# Substitutions in a minibinder against a phage protein

Target, a phage protein: MKTLHGRCIRRWKLRFKDICDSKVSSYFRKRDLKGFCRESGVITADAMIEDMAFNNAKFDFDGEYHGWSPEFSKFFDENREKYITEAHLFLNEEATNDEIDDLIEEEISNWN

Starting binder: MPKSRAERVKEAMSPEQRRRYAKFIVRVKKAIEEGKLDSQEVKDIYMFLKLLRGFFEKIVKDDPEKEEILKELFEILESR

Backbone model:
């Protein structure tokens, strides 16, 4: 559980620590809350990886970290595996808990 | 056509996962109405639903039966 995905799952569970630690919520915690945290943690990790992969590809394509064009979209699709793999390896080593927590709060706010 | 980060995150959830969360709403409302949950368990569920209200509203979007159930559930929880 040292992977980015495992860490994101753990940070989601910590976000709900008060509920996760409640003794009277055992049924709700196991069946529903922990499942939500696991699924959400995977989504968070995948979003971090894809965002970094996209930005790194954009920089290699034309020296910018932002922007989009049909030509860039084709370049990224053709090189997706490379950039995804590199971003995943980097984030496994370098992502911080604070970065993960900030994304969790952003995801929660975006549901609104 | 670039997608925002928020759109990419939303699209990661499968239809099966969405259906499971819709079933959770129905199950919780029934359990509260039948008196099967104690007061602390209801409070924990309310805090969870309140924090993620937008998420659950999107889960039930375009399903009028489930939209009404979610609305009624919040009315029950907030009246306590």
């Amino acid at each position: 559980m040292k992977t980015l995905h495992g860490r994101c799952i753990r940070r989601w569970k910590l976000r709900f620590k008060d509920i996760c630690d409640s003794k009277v919520s055992s049924y709700f915690r196991k069946r529903d809350l922990k499942g939500f945290c696991r699924e959400s943690g995977v989504i968070t990790a995948d979003a971090m990886i894809e965002d970094m992969a996209f930005n790194n590809a954009k920089f290699d394509f034309d020296g910018e970290y932002h922007g989009w064009s049909p030509e860039f979209s084709k370049f990224f699709d053709e090189n997706r595996e490379k950039y995804i793999t590199e971003a995943h390896l980097f984030l496994n080593e370098e992502a911080t808990n604070d970065e993960i927590d900030d994304l969790i709060e952003e995801e929660i706010s975006n549901w609104n | 056509m670039p997608k925002s980060r928020a759109e990419r995150v939303k699209e990661a959830m499968s239809p099966e996962q969405r259906r499971r969360y819709a079933k959770f709403i129905v199950r919780v409302k029934k359990a509260i109405e039948e008196g099967k949950l104690d007061s602390q368990e209801v409070k924990d569920i309310y805090m969870f639903l309140k924090l993620l209200r937008g998420f659950f509203e999107k889960i039930v979007k375009d399903d009028p039966e489930k939209e009404e159930i979610l609305k009624e559930l919040f009315e029950i929880l907030e009246s306590r």

All structures and binding effects here are computed estimates, and none has been tested by experiment.

## The start of helix 1

Round 1 makes p.Arg5Tyr in the starting binder, the first template. Arg5 forms salt bridges with target Asp51 and Glu106 and rests against Leu103. Looking at this substitution, the predicted binding verdict is favorable. Tyr5 lies against target Ala47, Met48, Leu103 and Glu107 and hydrogen-bonds to Glu107. A ring with a polar tip probably suits this partly nonpolar patch better than a charge does. The variant becomes the template.

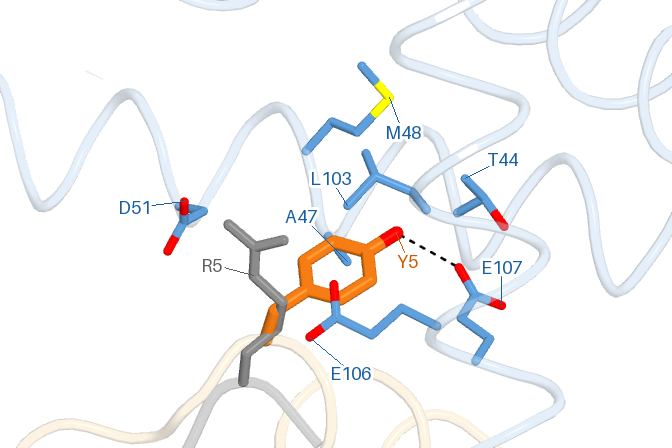
Close-up of p.Arg5Tyr, with the old side chain gray, the new one orange, and target residues including Ala47, Leu103 and Glu107 blue. Here and below, any dashes link polar atoms that lie close in one sampled model; a bond that most other predictions lack is treated as absent in the text.

Round 2 makes p.Ala6Ser, where alanine touches target Asn110. Under this substitution, the modeled interface becomes neither appreciably stronger nor weaker. Ser6 keeps the contact and adds a hydrogen bond to Asn110, which may only replace bonds to water. The template keeps Ala6.

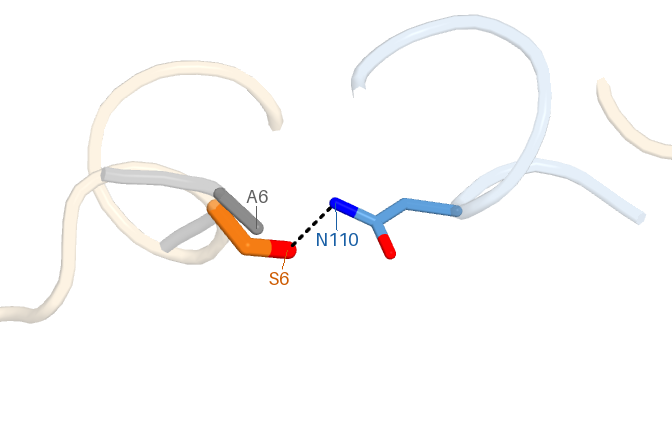
Binder p.Ala6Ser beside target Asn110.

## Nonpolar contacts on helices 3 and 1

Round 3 makes p.Leu51Tyr in helix 3, where leucine sits against target Arg15, Phe16 and Ile108. Note on this substitution: it greatly weakens predicted affinity. Tyr51 loses that packing and has only a backbone hydrogen bond to target Asn112. The rigid ring probably cannot fit where leucine does.

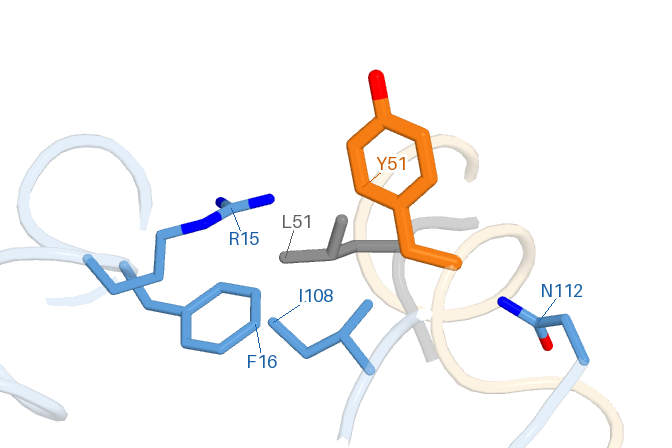
Binder p.Leu51Tyr with target Arg15, Phe16, Ile108 and Asn112.

Round 4 makes p.Val9Asp in helix 1, where valine meets target Ile43 and Glu107. If you make this change, predicted binding drops sharply. Asp9 only grazes target Ile43 and Trp111, and the binder shifts. A carboxylate is likely costly among nonpolar groups and near an acid.

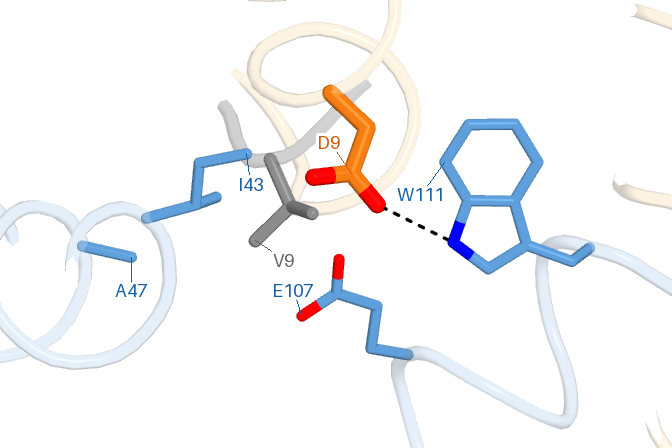
Binder p.Val9Asp with target Ile43, Glu107 and Trp111.

## The face of helix 2

Round 5 makes p.Phe24Arg, replacing a ring that lies on target Phe28 and Asp32. Given this substitution, the variant is expected to bind far less well than the template. No reliable bound arrangement emerges, so new contacts cannot be read. Loss of aromatic packing is a plausible cause.

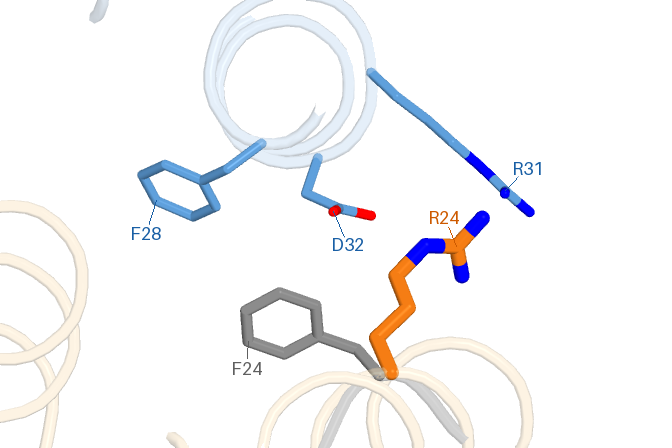
Binder p.Phe24Arg laid onto the template's pose, with target Phe28, Arg31 and Asp32.

Round 6 makes p.Arg27Ser. Arg27 pairs with target Asp32 but also lies near the positive Arg31. Looking at this change, the computed verdict is strongly unfavorable. Ser27 merely brushes target Tyr27, the binder moves, and its Tyr5 loses contacts. The salt bridge seems to be worth more than the nearby repulsion costs.

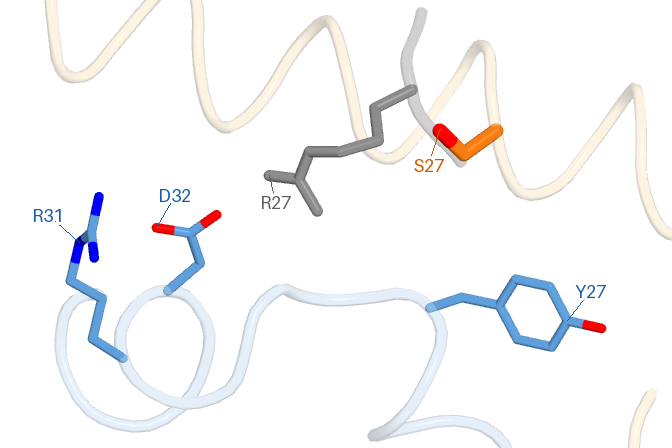
Binder p.Arg27Ser with target Tyr27, Arg31 and Asp32.

## Helix 1 and the turn into helix 2

Round 7 makes p.Tyr5Leu + p.Lys10Ala. Tyr5 covers the patch around target Leu103 and bonds to Glu107, while Lys10 touches target Asn110 and Trp111 and bonds to the Asn110 backbone. Under this pair, the interface is predicted to become much weaker. The binder cannot be placed with confidence. Losing both side chains' hydrogen bonds may be responsible, but their shares cannot be separated.

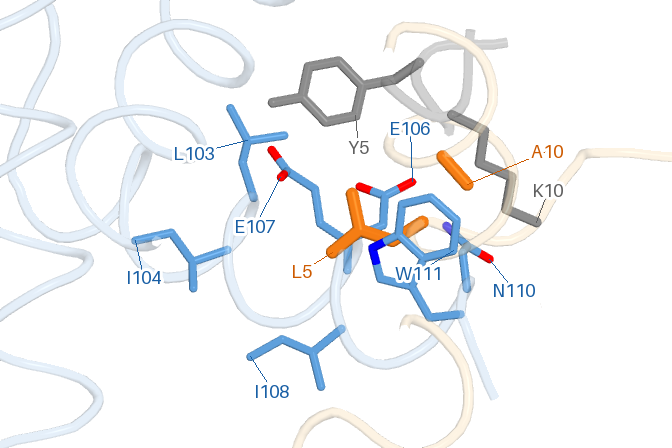
Binder p.Tyr5Leu + p.Lys10Ala laid onto the template's pose, with target Leu103, Glu107, Asn110 and Trp111.

Round 8 makes p.Gln17Glu in helix 2, where glutamine lightly touches target Glu39 and Ile43. Note on this change: it weakens modeled affinity. Glu17 presses against target Glu39. Since the side chain's shape hardly changes, repulsion between the acids is the likely reason.

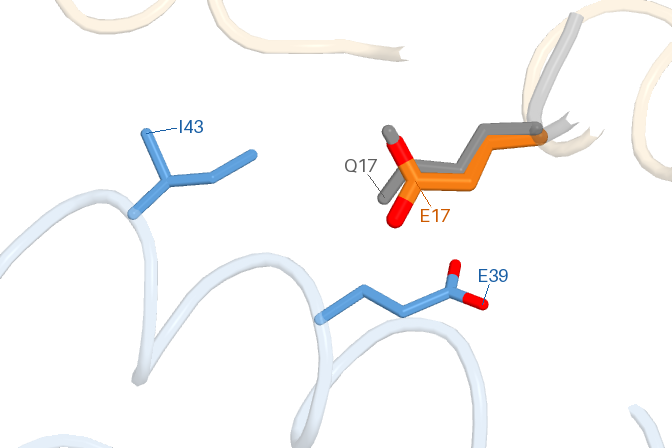
Binder p.Gln17Glu with target Glu39 and Ile43.

Round 9 makes p.Met13Phe in the loop after helix 1, where methionine has no lasting contact with the target. If you make this substitution, predicted binding goes up. Phe13 reaches target Ile43 and Trp111, probably covering nonpolar surface that the flexible methionine leaves open. The template now carries Tyr5 and Phe13.

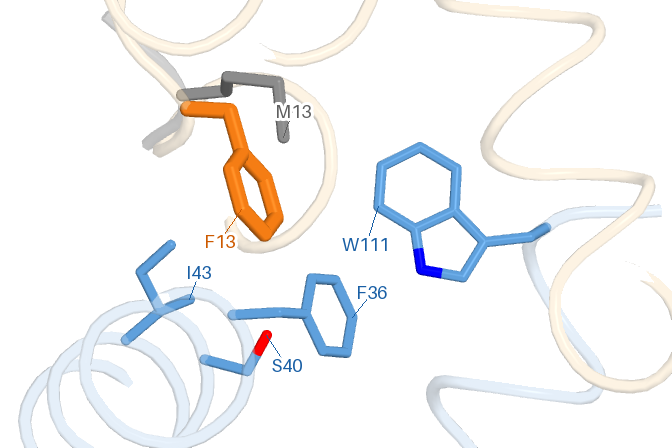
Binder p.Met13Phe with target Phe36, Ser40, Ile43 and Trp111.

Round 10 makes p.Ala12Val at the end of helix 1, where alanine touches target Ile43. Given this change, expected binding falls far short of the template's. Val12 still touches target Ile43, but binder Lys10 loses its hold on target Asn110 and Trp111. The local contact explains little, though a beta-branched side chain may disturb the helix.

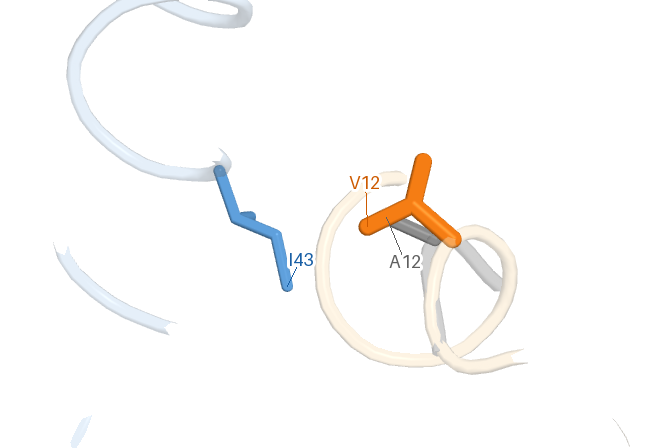
Binder p.Ala12Val beside target Ile43.

## Around target Phe36

Round 11 makes p.Phe55Leu in helix 3, where the ring contacts target Phe36 and Trp111. Looking at this substitution, the predicted verdict is heavily unfavorable. Leu55 reaches the same partners, but the binder shifts and helix 1 loses contacts. The site seems to need a broad aromatic surface.

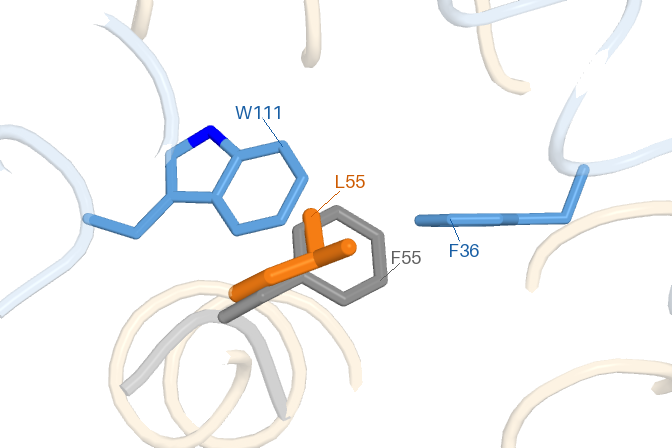
Binder p.Phe55Leu with target Phe36 and Trp111.

Round 12 makes p.Phe55Val, replacing the same ring against target Phe36 and Trp111. Under this change, the computed interface becomes far weaker. The prediction settles on no dependable placement. Valine is presumably too short to span the target's rings.

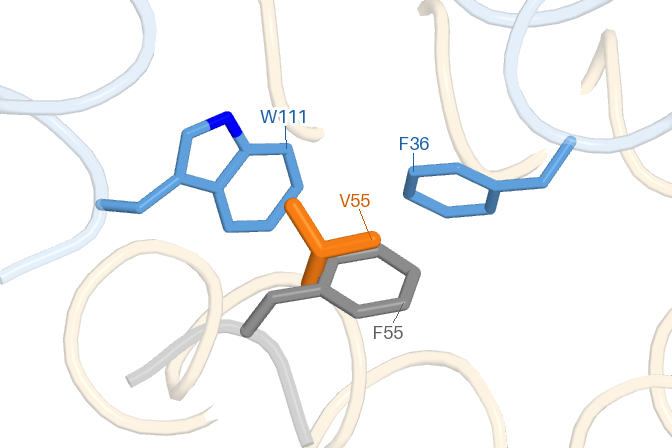
Binder p.Phe55Val with target Phe36 and Trp111.

Round 13 makes p.Tyr21Asn in helix 2. Tyr21 leans on target Phe36 and hydrogen-bonds to Glu39. Note on this substitution: it sharply lowers predicted affinity. Asn21 only skims target Phe28, Asp32 and Phe36, and the binder is displaced. Asparagine probably lacks the reach for either of tyrosine's roles.

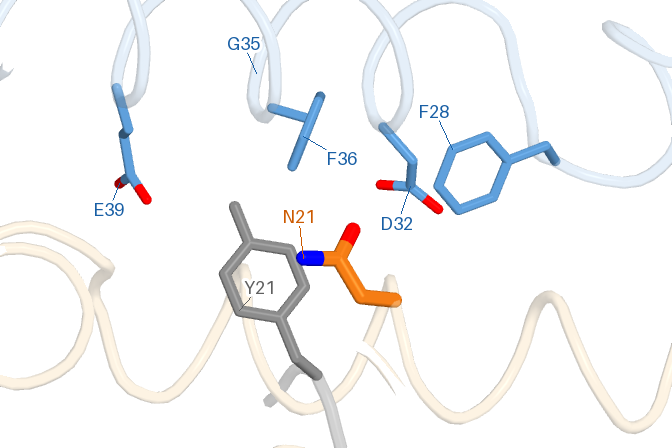
Binder p.Tyr21Asn with target Phe28, Asp32, Phe36 and Glu39.

## Around target Phe28 and Phe16

Round 14 makes p.Arg27Lys + p.Ile45Thr. Arg27 in helix 2 pairs with target Asp32 near Arg31, and Ile45 in helix 3 touches target Phe28. If you make both changes, modeled binding falls steeply. Lys27 stays near target Arg31 without the salt bridge, Thr45 has no stable contact, and the binder shifts. Either loss could account for the result.

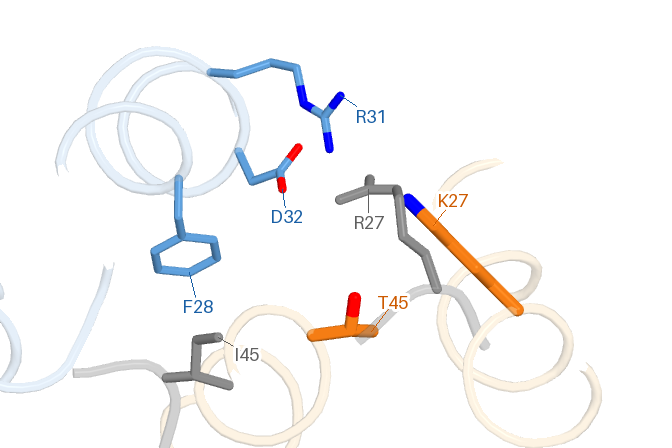
Binder p.Arg27Lys + p.Ile45Thr with target Phe28, Arg31 and Asp32.

Round 15 makes p.Leu51Arg, replacing the leucine against target Arg15, Phe16 and Ile108. Given this substitution, the variant is expected to bind less well than the template. Arg51 keeps target Phe16 and gains a salt bridge to Asp18 and a backbone hydrogen bond to Asn112, but loses Ile108 and brings its charge close to Arg15. The polar gains apparently do not repay the repulsion and lost packing.

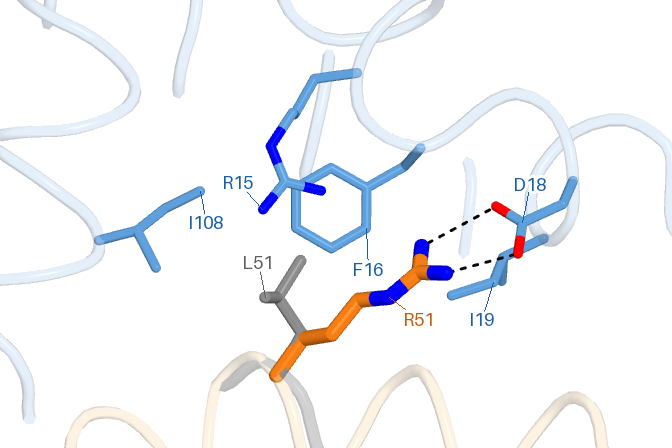
Binder p.Leu51Arg with target Arg15, Phe16, Asp18 and Ile108.

Round 16 makes p.Lys10Met + p.Phe48Met. Lys10 holds target Asn110 and Trp111, while Phe48 in helix 3 nestles among target Phe16, Phe28, Leu33 and Phe36. Looking at the pair, the predicted verdict is very unfavorable. The binder moves, Met10 keeps only faint contacts and no hydrogen bond, and Met48 touches just target Ile19. Leaving the aromatic cluster is probably costly, though neither substitution is tested alone.

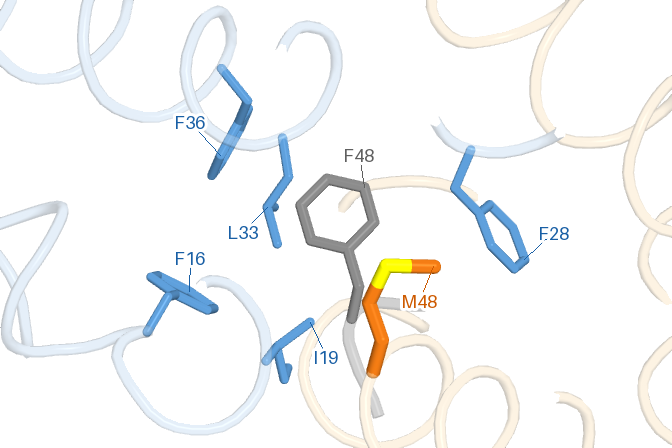
Binder p.Phe48Met with target Phe16, Ile19, Phe28, Leu33 and Phe36.

## Around target Ile43 and Trp111

Round 17 makes p.Ala12Arg + p.Lys58Asn. Ala12 touches target Ile43, and Lys58 in helix 3 touches target Trp111. Under this pair, the interface is predicted to become stronger. Arg12 keeps target Ile43 and adds salt bridges to Asp46 and Glu50, while Asn58 stays on target Trp111. The new charge pairs are a plausible cause, but the round does not isolate them. Both substitutions enter the template.

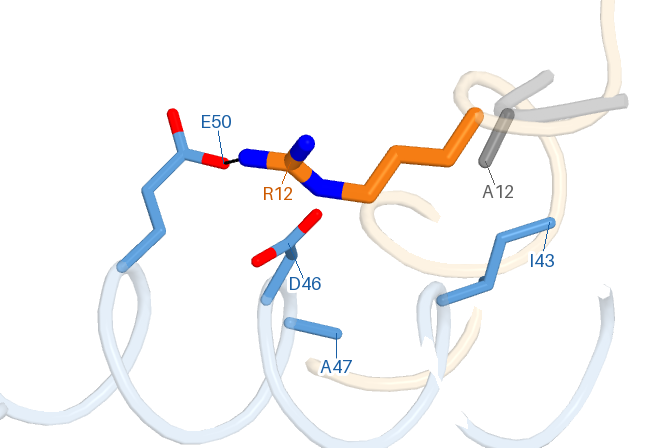
Binder p.Ala12Arg with target Ile43, Asp46 and Glu50.

Round 18 makes p.Val9Phe, replacing the valine against target Ile43 and Glu107. Note on this change: it greatly reduces computed affinity. Phe9 keeps those partners and adds target Trp12, Ser40 and Trp111, but binder Tyr5 loses target Asp51 and binder Arg8 loses target Glu50. The bulky ring may push its neighbors out of position.

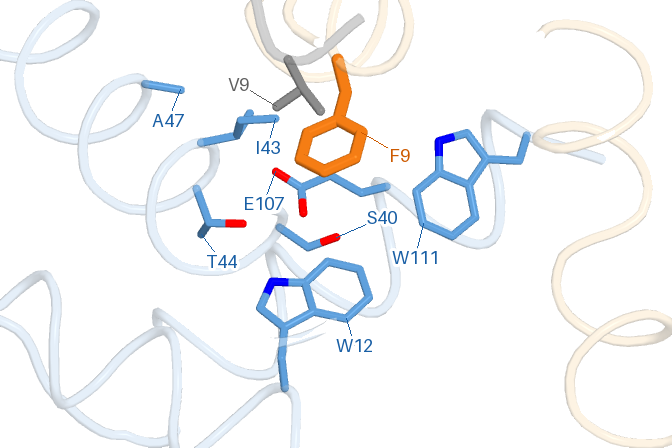
Binder p.Val9Phe with target Trp12, Ser40, Ile43, Glu107 and Trp111.

Round 19 makes p.Arg12Tyr. Arg12 rests on target Ile43 and pairs with Asp46 and Glu50. If you make this substitution, predicted binding goes down. Tyr12 contacts target Ile43, Asp46 and Ala47 and hydrogen-bonds to Glu50, but the salt bridges are gone, as is the one from binder Arg8 to target Glu50. With binder Asn58 unchanged, this suggests that positive charge matters at position 12.

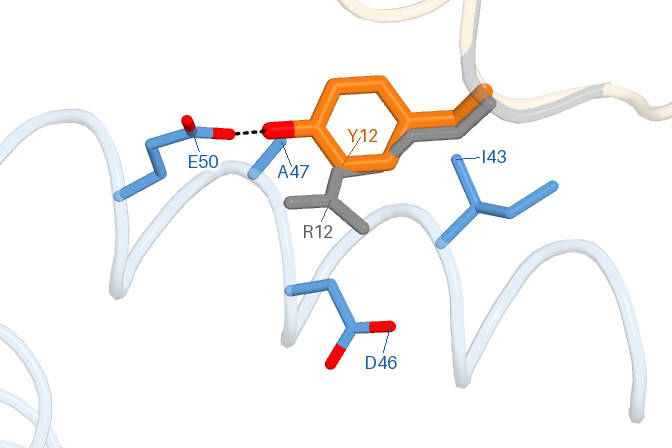
Binder p.Arg12Tyr with target Ile43, Asp46, Ala47 and Glu50.

## The whole interface

The best design is the template from round 17, carrying p.Arg5Tyr + p.Ala12Arg + p.Met13Phe + p.Lys58Asn. It is predicted to bind far better than the starting binder, and its interface is modeled with confidence.

Final binder: MPKSYAERVKERFSPEQRRRYAKFIVRVKKAIEEGKLDSQEVKDIYMFLKLLRGFFENIVKDDPEKEEILKELFEILESR

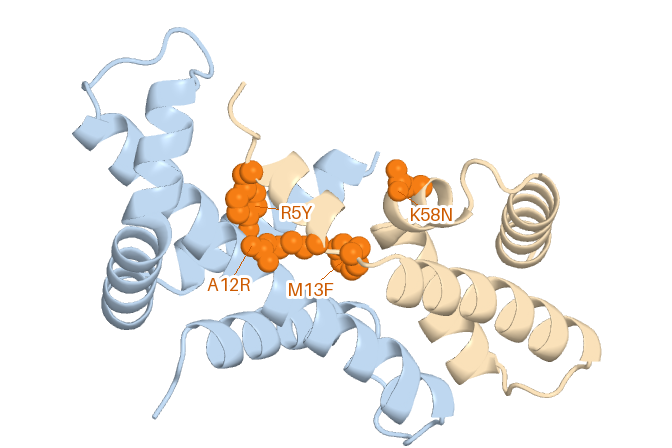
The final complex, with the target pale blue, the binder pale orange and the side chains that differ from the start as orange spheres.

The predictions favor a binder that meets this target's aromatic surface with closely fitted nonpolar side chains. Binder Tyr21, Phe24, Phe55 and probably Phe48 supply rings against target Phe16, Phe28, Phe36 and Trp111, and binder Phe13 extends that cover to target Ile43. Compact valine is favored at binder position 9, leucine at 51, and tyrosine at 5, where it both packs and hydrogen-bonds.

Around this core, the predictions favor arginine facing the target's acids: binder Arg12 toward target Asp46 and Glu50, and binder Arg27 toward target Asp32. Binder Lys10 and Ile45 may also matter, though they change only in paired substitutions. The models disfavor acids at binder positions 9 and 17, bulky rings at 9 and 51, arginine at 24 and 51, valine at 12, and smaller side chains in place of the core aromatics. A substitution that adds contacts of its own can still lower predicted binding when its neighbors lose theirs.